User: The binder covers a mostly helical patch, with exposed nonpolar side chains bordered by charged ones, on a Clp ATPase C-terminal domain-containing protein from Parcubacteria group bacterium CG23_combo_of_CG06-09_8_20_14_all_35_6.

Target: MNRIDEIIIFNYLGKSEIKKIVNLELEKVVLRLKAKRINIRFTDKVKDFLAEKGFDPNLGARPLKRVIQQLILDPLALKIVTGEIKTSLPVLIDEDSGKIIFSLSEMKASKLREKVSTSSQ

Starting minibinder, 94 residues: EEEEEEEEEEEAEEIFAFAIRHLKRVLKFRRAYKDKEVRKLFKRLQKLFLKIFMLYLFGDEDAIKIIRRLIREYKKALKEFEKRIKRLEKKRKQ

The two are predicted to dock like this:
Amino acid sequence: MNRIDEIIIFNYLGKSEIKKIVNLELEKVVLRLKAKRINIRFTDKVKDFLAEKGFDPNLGARPLKRVIQQLILDPLALKIVTGEIKTSLPVLIDEDSGKIIFSLSEMKASKLREKVSTSSQ
Amino acid sequence: EEEEEEEEEEEAEEIFAFAIRHLKRVLKFRRAYKDKEVRKLFKRLQKLFLKIFMLYLFGDEDAIKIIRRLIREYKKALKEFEKRIKRLEKKRKQ
């Protein structure tokens, strides 16, 4: 096997291509959960994190579905059981310091920022 | 046929609702008792629940057969859990 061919193949699987695959898989998850009246959204931080965790130089993006299940879906299901998450409210899924965070929709934060901007002075 | 598929979807919905309702209930006992067997049985219920959840969301037309097997295992583990709690509550009264 030619060493140069291995280097070219490795560089061909760039982060932008992996992120496109991540977007496609996450869209499937969003649609499946929405059909069950569970509304979730993902930040760009989560997408970048999953692209990193779901990518292997030798396997490509093949581990991605398992990573989504282990880091997103299993914790989500258990938080619904514990009552930490209520399915009547939209859930924002974010990443901070290598941990997945489940919280209320970002819409609430944006609404607060709009009010503050009009009150300066 | 459409009628049979709709009935199986309703069955899967009922199974999922049953599993989530009972896992919520037994979680309270898991938090109340520091018993190795209670922990073991809760872990088994949790694993079975997560399998049902994934099949409920993403399962194909054959998923209902697997879900039916999983809920039977879940119900058996649930009965064992309840028996263990009953024994622990009896000891506490003595």
């Amino acid at each position: 096997m030619n060493r140069i061919d291995e280097i070219i193949i490795f560089n061909y699987l760039g982060k932008s291509e992996i992120k496109k695959i991540v977007n496609l898989e996450l869209e499937k998850v969003v649609l499946r959960l929405k059909a069950k009246r569970i509304n979730i959204r993902f930040t760009d931080k989560v997408k970048d994190f999953l692209a990193e965790k779901g990518f292997d130089p030798n396997l490509g993006a093949r581990p991605l579905k398992r990573v989504i299940q282990q880091l997103i879906l299993d914790p989500l299901a258990l938080k619904i059981v514990t009552g930490e998450i209520k399915t009547s409210l939209p859930v924002l899924i974010d990443e901070d310091s290598g941990k997945i965070i489940f919280s209320l929709s970002e819409m609430k934060a944006s609404k607060l920022r709009e009010k503050v901007s009009t009150s300066s002075q | 046929e459409e009628e049979e598929e709709e009935e199986e979807e309703e069955e899967a919905e009922e199974i999922f609702a049953f599993a989530i309702r009972h896992l919520k209930r037994v979680l309270k006992f898991r938090r109340a008792y520091k018993d190795k067997e209670v922990r073991k049985l809760f872990k088994r219920l949790q694993k079975l629940f997560l399998k049902i959840f994934m099949l409920y969301l993403f399962g194909d037309e054959d998923a209902i057969k697997i879900i039916r097997r999983l809920i039977r295992e879940y119900k058996k583990a649930l009965k064992e859990f309840e028996k263990r709690i009953k024994r622990l509550e009896k000891k506490r009264k003595q």

How do they meet?

Expert: The binder's second helix lies across target L33, K36, Q69, L73, D74, A77 and L78, while its first helix reaches target V81 and T82. All structures and binding outcomes here are computed, not measured. Each step is compared with the parent sequence, the best design so far.

User: Suppose the binder carries F49Y and L50F. Is it predicted to bind more poorly?

Expert: Yes, much more poorly. In the parent's second helix, F49 rests on target A77, L78 and V81, and L50 on target D74 and L78. The variant cannot be placed reliably. A hydroxyl on nonpolar surface or a crowding ring could be responsible.

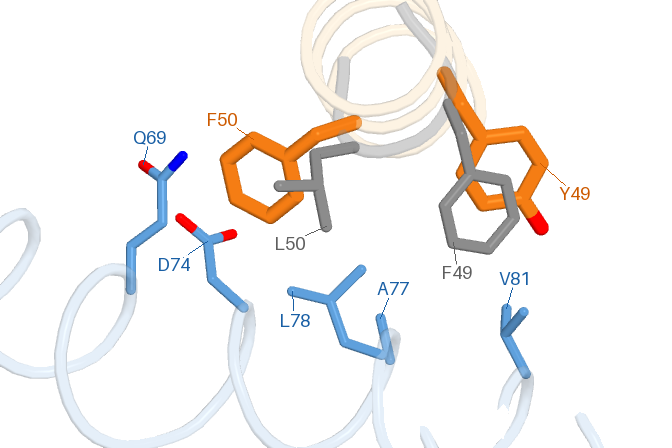
F49Y and L50F overlaid on the parent's pose near target A77, L78 and V81, with old side chains gray, new ones orange and target residues blue. These views use one predicted model apiece and draw its polar contacts as dashes; some don't hold up in repeat predictions, and the text doesn't count them.

User: How do L27E and M54R change predicted engagement?

Expert: They weaken it greatly. Binder position 27, in the first helix, loses its contact with target T82. R54 keeps target Q69 and gains a salt bridge to D74, but gives up L73. The ion pair apparently cannot repay the lost nonpolar packing.

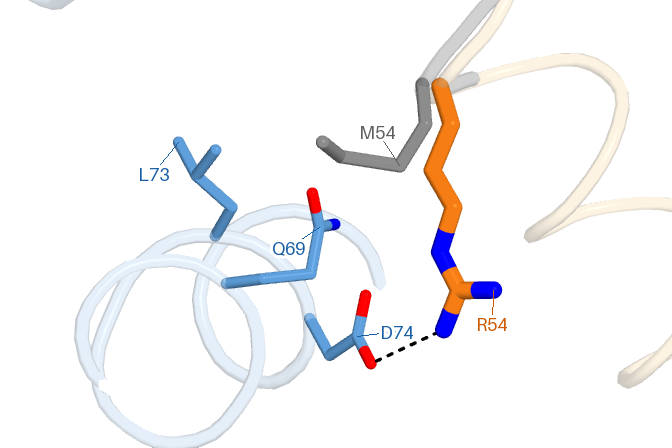
M54R beside target Q69, L73 and D74.

User: Do L50H and Y56F hurt or help predicted binding?

Expert: They hurt badly. The parent's Y56, also in the second helix, lies against target K36, and the variant has no dependable pose. Polar histidine may be a poor substitute for leucine against target L78, though Y56F could contribute.

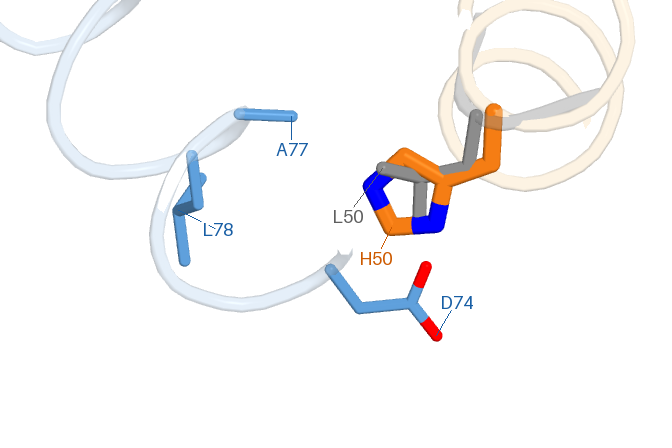
L50H beside target D74, A77 and L78.

User: Are L50Y and Y56F expected to be beneficial, detrimental or neutral?

Expert: Strongly detrimental, and the binder's position is again uncertain. Tyrosine may be too bulky for leucine's place against target D74 and L78, but the shared Y56F prevents a clean attribution.

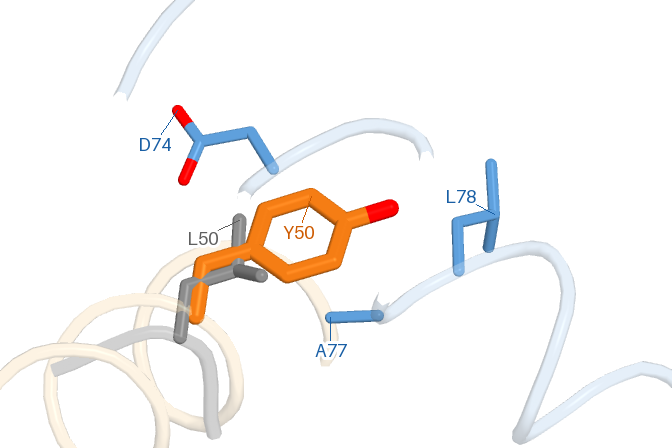
L50Y beside target D74, A77 and L78.

User: Are K24G and F53I likely to harm binding?

Expert: Yes, the predicted harm is large, and no clear docking emerges. In the parent, K24 touches target V81 and F53 covers target L73 and A77. Glycine removes a side chain and tends to destabilize helices, while isoleucine lacks the ring's reach; either could matter.

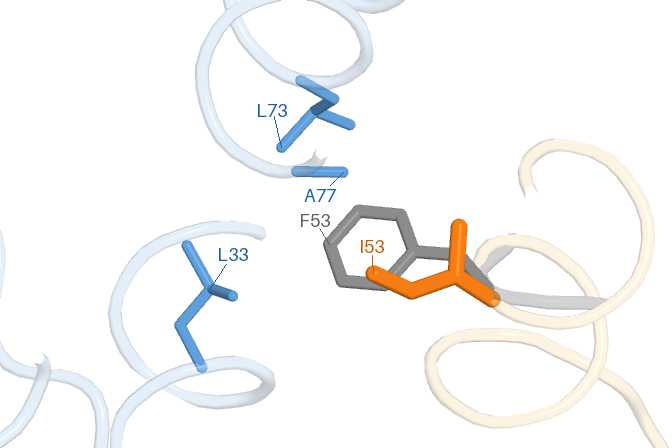
F53I overlaid on the parent's pose near target L33, L73 and A77.

User: What would you anticipate from Y56E and F58W?

Expert: A steep predicted decline. The parent's F58 sits on target V29, R32 and L73. Glutamate at 56 could in principle pair with target K36, but no trustworthy pose supports that. Losing one ring or enlarging the other may spoil the fit.

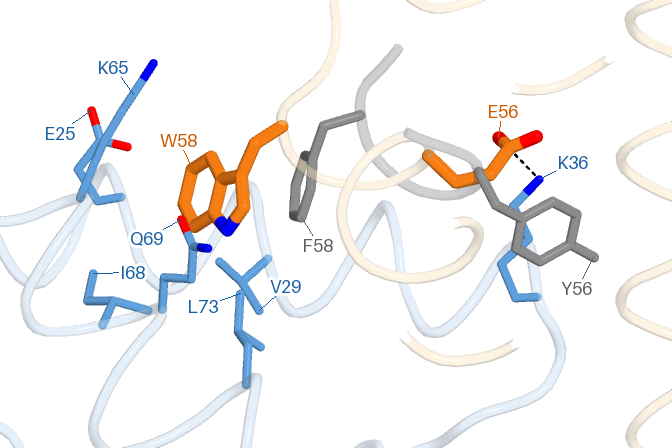
Y56E and F58W with target residues including V29, K36 and L73.

User: With Q46Y and F49K, does the modelled binding get poorer?

Expert: Yes, far poorer, with the arrangement unresolved. Binder Q46 originally touches target L78, next to F49. Lysine would bring a charge onto the nonpolar A77, L78 and V81 surface, a plausible cost, though the tyrosine's share is unknown.

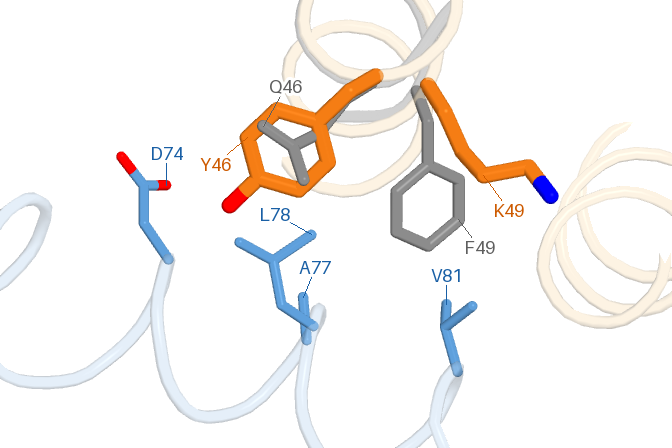
Q46Y and F49K overlaid on the parent's pose near target A77, L78 and V81.

User: What do M54L and F58E do to predicted engagement?

Expert: They strengthen it. L54 keeps methionine's contacts with target Q69 and L73, using a less flexible side chain. E58 trades the ring's packing for a salt bridge with target R32, so an acid seems to suit this charged rim. Neither can be credited alone, and both enter the parent sequence.

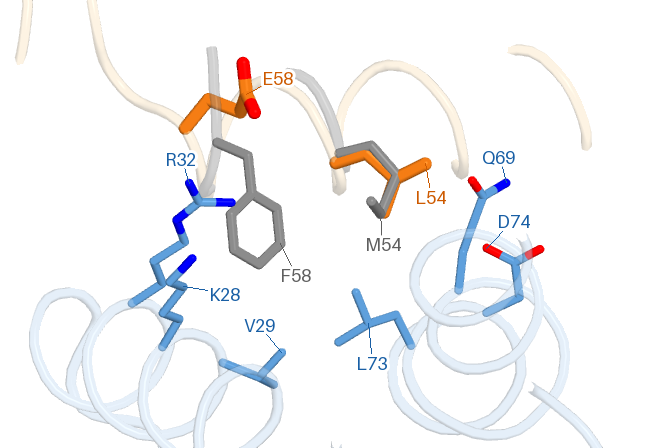
M54L and F58E with target residues including R32, Q69 and L73.

User: Do F53Y and Y56F help or hurt in the prediction?

Expert: They hurt severely, leaving no reliable placement. One mutation adds a hydroxyl where the binder meets nonpolar target L73 and A77, and the other removes one beside target K36. Both may put polarity where it fits less well.

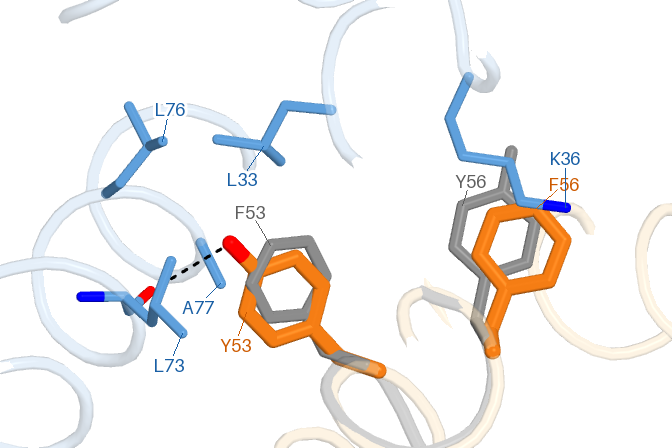
F53Y and Y56F near target L33, K36, L73 and A77.

User: Which label fits the prediction for L50M and Y56F: beneficial, detrimental or neutral?

Expert: Detrimental, by a wide margin, and the docking is uncertain. Methionine stays nonpolar, so leucine's branched shape may matter against target D74 and L78. Y56F is present again, however, and could itself be the problem.

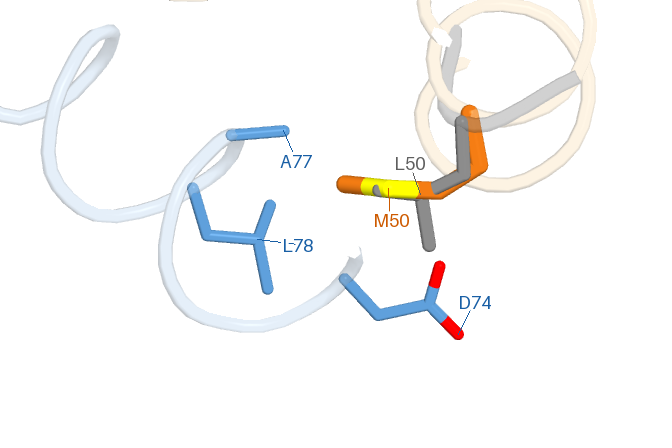
L50M beside target D74, A77 and L78.

User: Is harm likely from F16Y and Y56W?

Expert: No, they are predicted to be beneficial. W56 keeps target K36 and also reaches I38 in a loop, although binder F53 loses target L73. Position 16, in the first helix, makes no steady target contact before or after. The broader tryptophan ring is thus the likelier cause, though it is not isolated. Both mutations join the parent sequence.

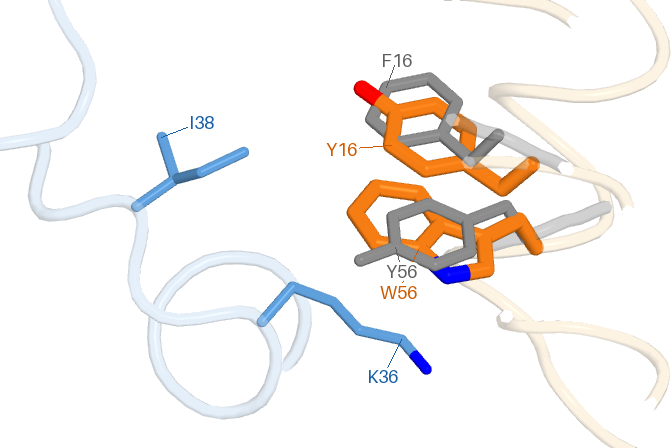
Y56W and F16Y, with target K36 and I38.

User: What outcome do you expect for L54Y and W56F?

Expert: A decline in predicted binding. Y54 still touches target Q69 and L73, while F56 keeps K36 but loses I38. That fits the idea that tryptophan's reach is useful, although the bulkier residue at 54 may also cost something.

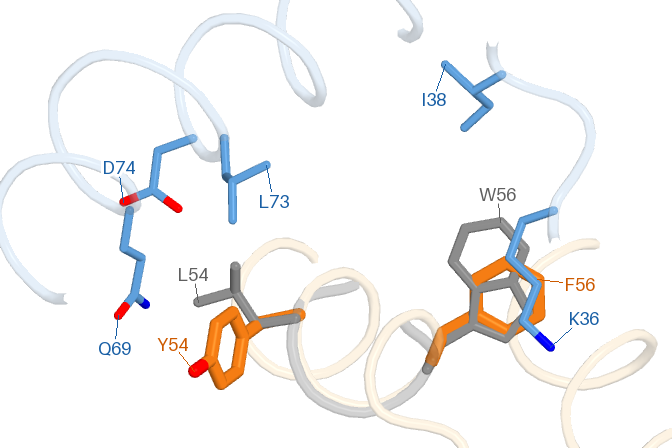
L54Y and W56F near target K36, I38, Q69 and L73.

User: Suppose K24R and F53Y are present. Is the binder predicted to be poorer?

Expert: Yes, considerably. R24 keeps target V81 and adds hydrogen bonds to the backbone of I80 and V81. Y53 keeps target A77, regains L73 and hydrogen-bonds to its backbone. These added contacts do not explain the decline. Both pairs containing F53Y fare badly, which casts suspicion on that hydroxyl.

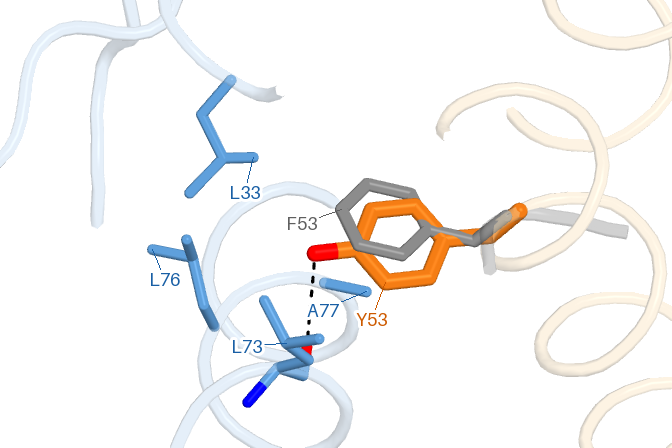
F53Y beside target L33, L73, L76 and A77.

User: How do L54Q and A63S affect computed engagement?

Expert: They leave it about unchanged. Q54 holds target Q69 but loses L73, and position 63, in the third helix, has no steady target contact either way. Position 54 seems to tolerate an uncharged polar residue. The parent sequence stays as it is.

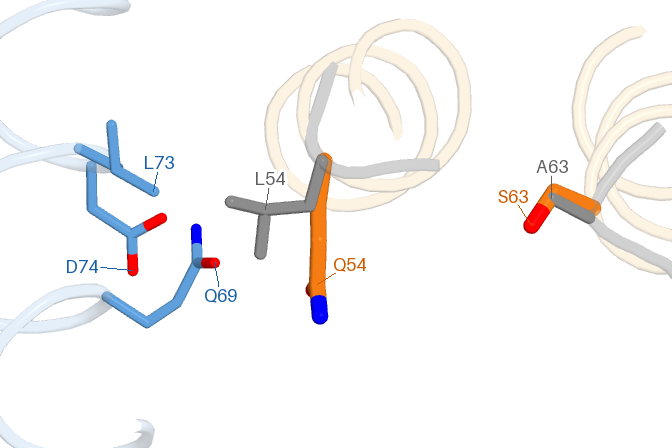
L54Q and A63S, with target Q69, L73 and D74.

User: Are F53M and L54I predicted to hurt or help?

Expert: They hurt greatly, and the binder finds no convincing position. Methionine removes the flat ring over target A77. Isoleucine branches close to the backbone, which may suit the helix and the Q69 and L73 surface less well than leucine.

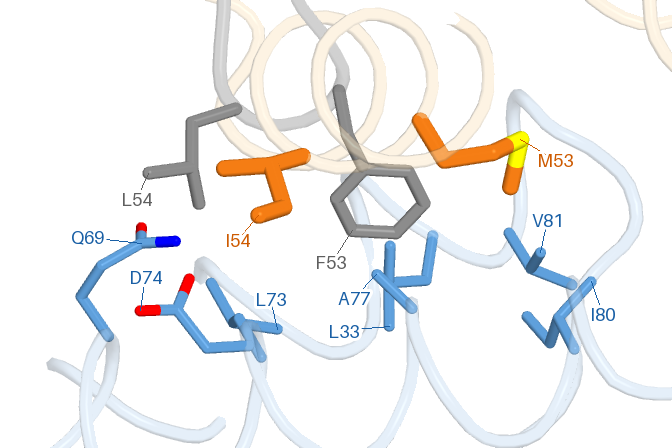
F53M and L54I with target residues including Q69, L73 and A77.

User: How would you label R31A and L50N?

Expert: Very detrimental, by prediction. Binder R31, in the first helix, only grazes target T82, and alanine loses that touch. N50 keeps target D74 but loses L78, while binder F53 picks up target I80. Lost nonpolar cover on L78 is the more plausible cause.

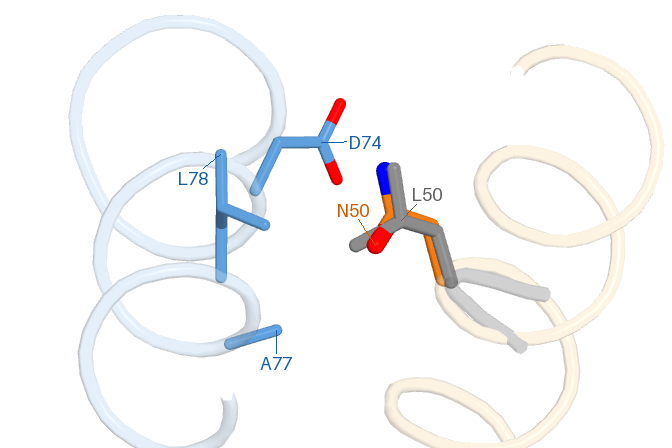
L50N beside target D74, A77 and L78.

User: Are L50V and L57H likely to be harmful?

Expert: Yes, a large loss is predicted, with no dependable pose. Valine may be too short to span target D74 and L78, and histidine brings polarity where binder L57 rests on target L33.

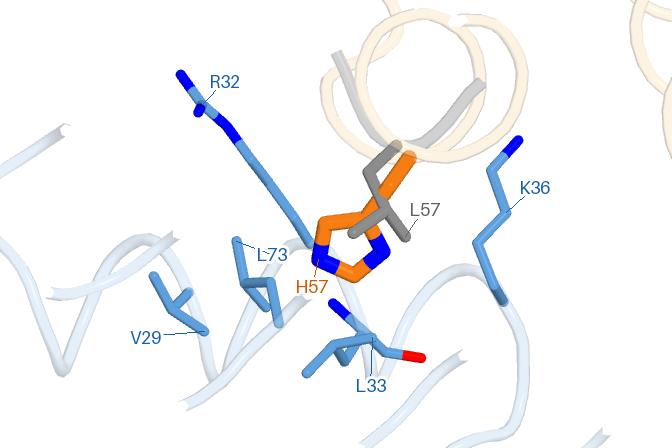
L57H overlaid on the parent's pose near target R32, L33 and K36.

User: What do you anticipate with F49I and L54A?

Expert: A sharp drop in predicted binding, with the placement in doubt. Both side chains shrink, probably leaving gaps over target A77 and V81 at position 49, and over Q69 and L73 at position 54.

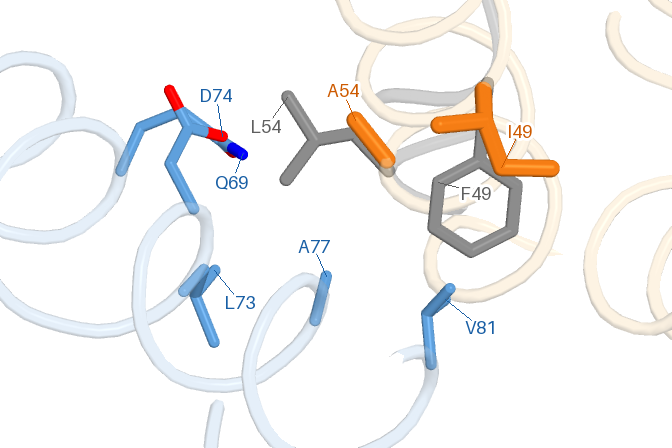
F49I and L54A near target Q69, L73, A77 and V81.

User: Which design is best overall?

Expert: The one carrying F16Y, M54L, Y56W and F58E: EEEEEEEEEEEAEEIYAFAIRHLKRVLKFRRAYKDKEVRKLFKRLQKLFLKIFLLWLEGDEDAIKIIRRLIREYKKALKEFEKRIKRLEKKRKQ

It is predicted to bind far better than the start, with a confidently modelled interface. Binder E13 forms a salt bridge with target K36 and binder I20 touches target V81, but the earlier E58 bridge to target R32 is not among its steady contacts.

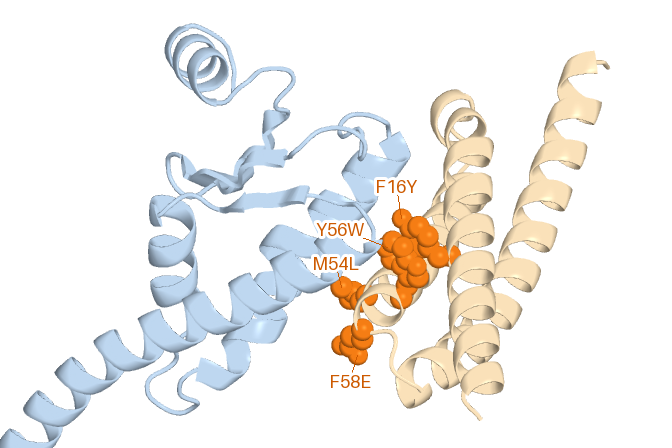
The final complex, with the target pale blue, the binder pale orange and the mutated side chains as orange spheres.

User: What does this target want from a binder?

Expert: The predictions favor a nonpolar core on the binder's second helix: F49 on target A77 and V81, L50 on D74 and L78, F53 on A77, and L57 on L33, with Q46 alongside on L78. From the first helix, I20, L23, K24 and L27 cover target V81 and T82.

At the edges, they favor tryptophan at binder position 56, reaching target K36 and I38, and leucine at 54, where glutamine also seems tolerated. Glutamate at 58 suits the rim near target R32, though its own contribution is uncertain.

They disfavor resizing the core side chains, making them polar or charged, putting phenylalanine at 56, and trading nonpolar packing for a salt bridge at 54. Because the mutations come in pairs, these preferences are inferences, best supported at binder positions 49, 50 and 53, where every variant tried fares much worse.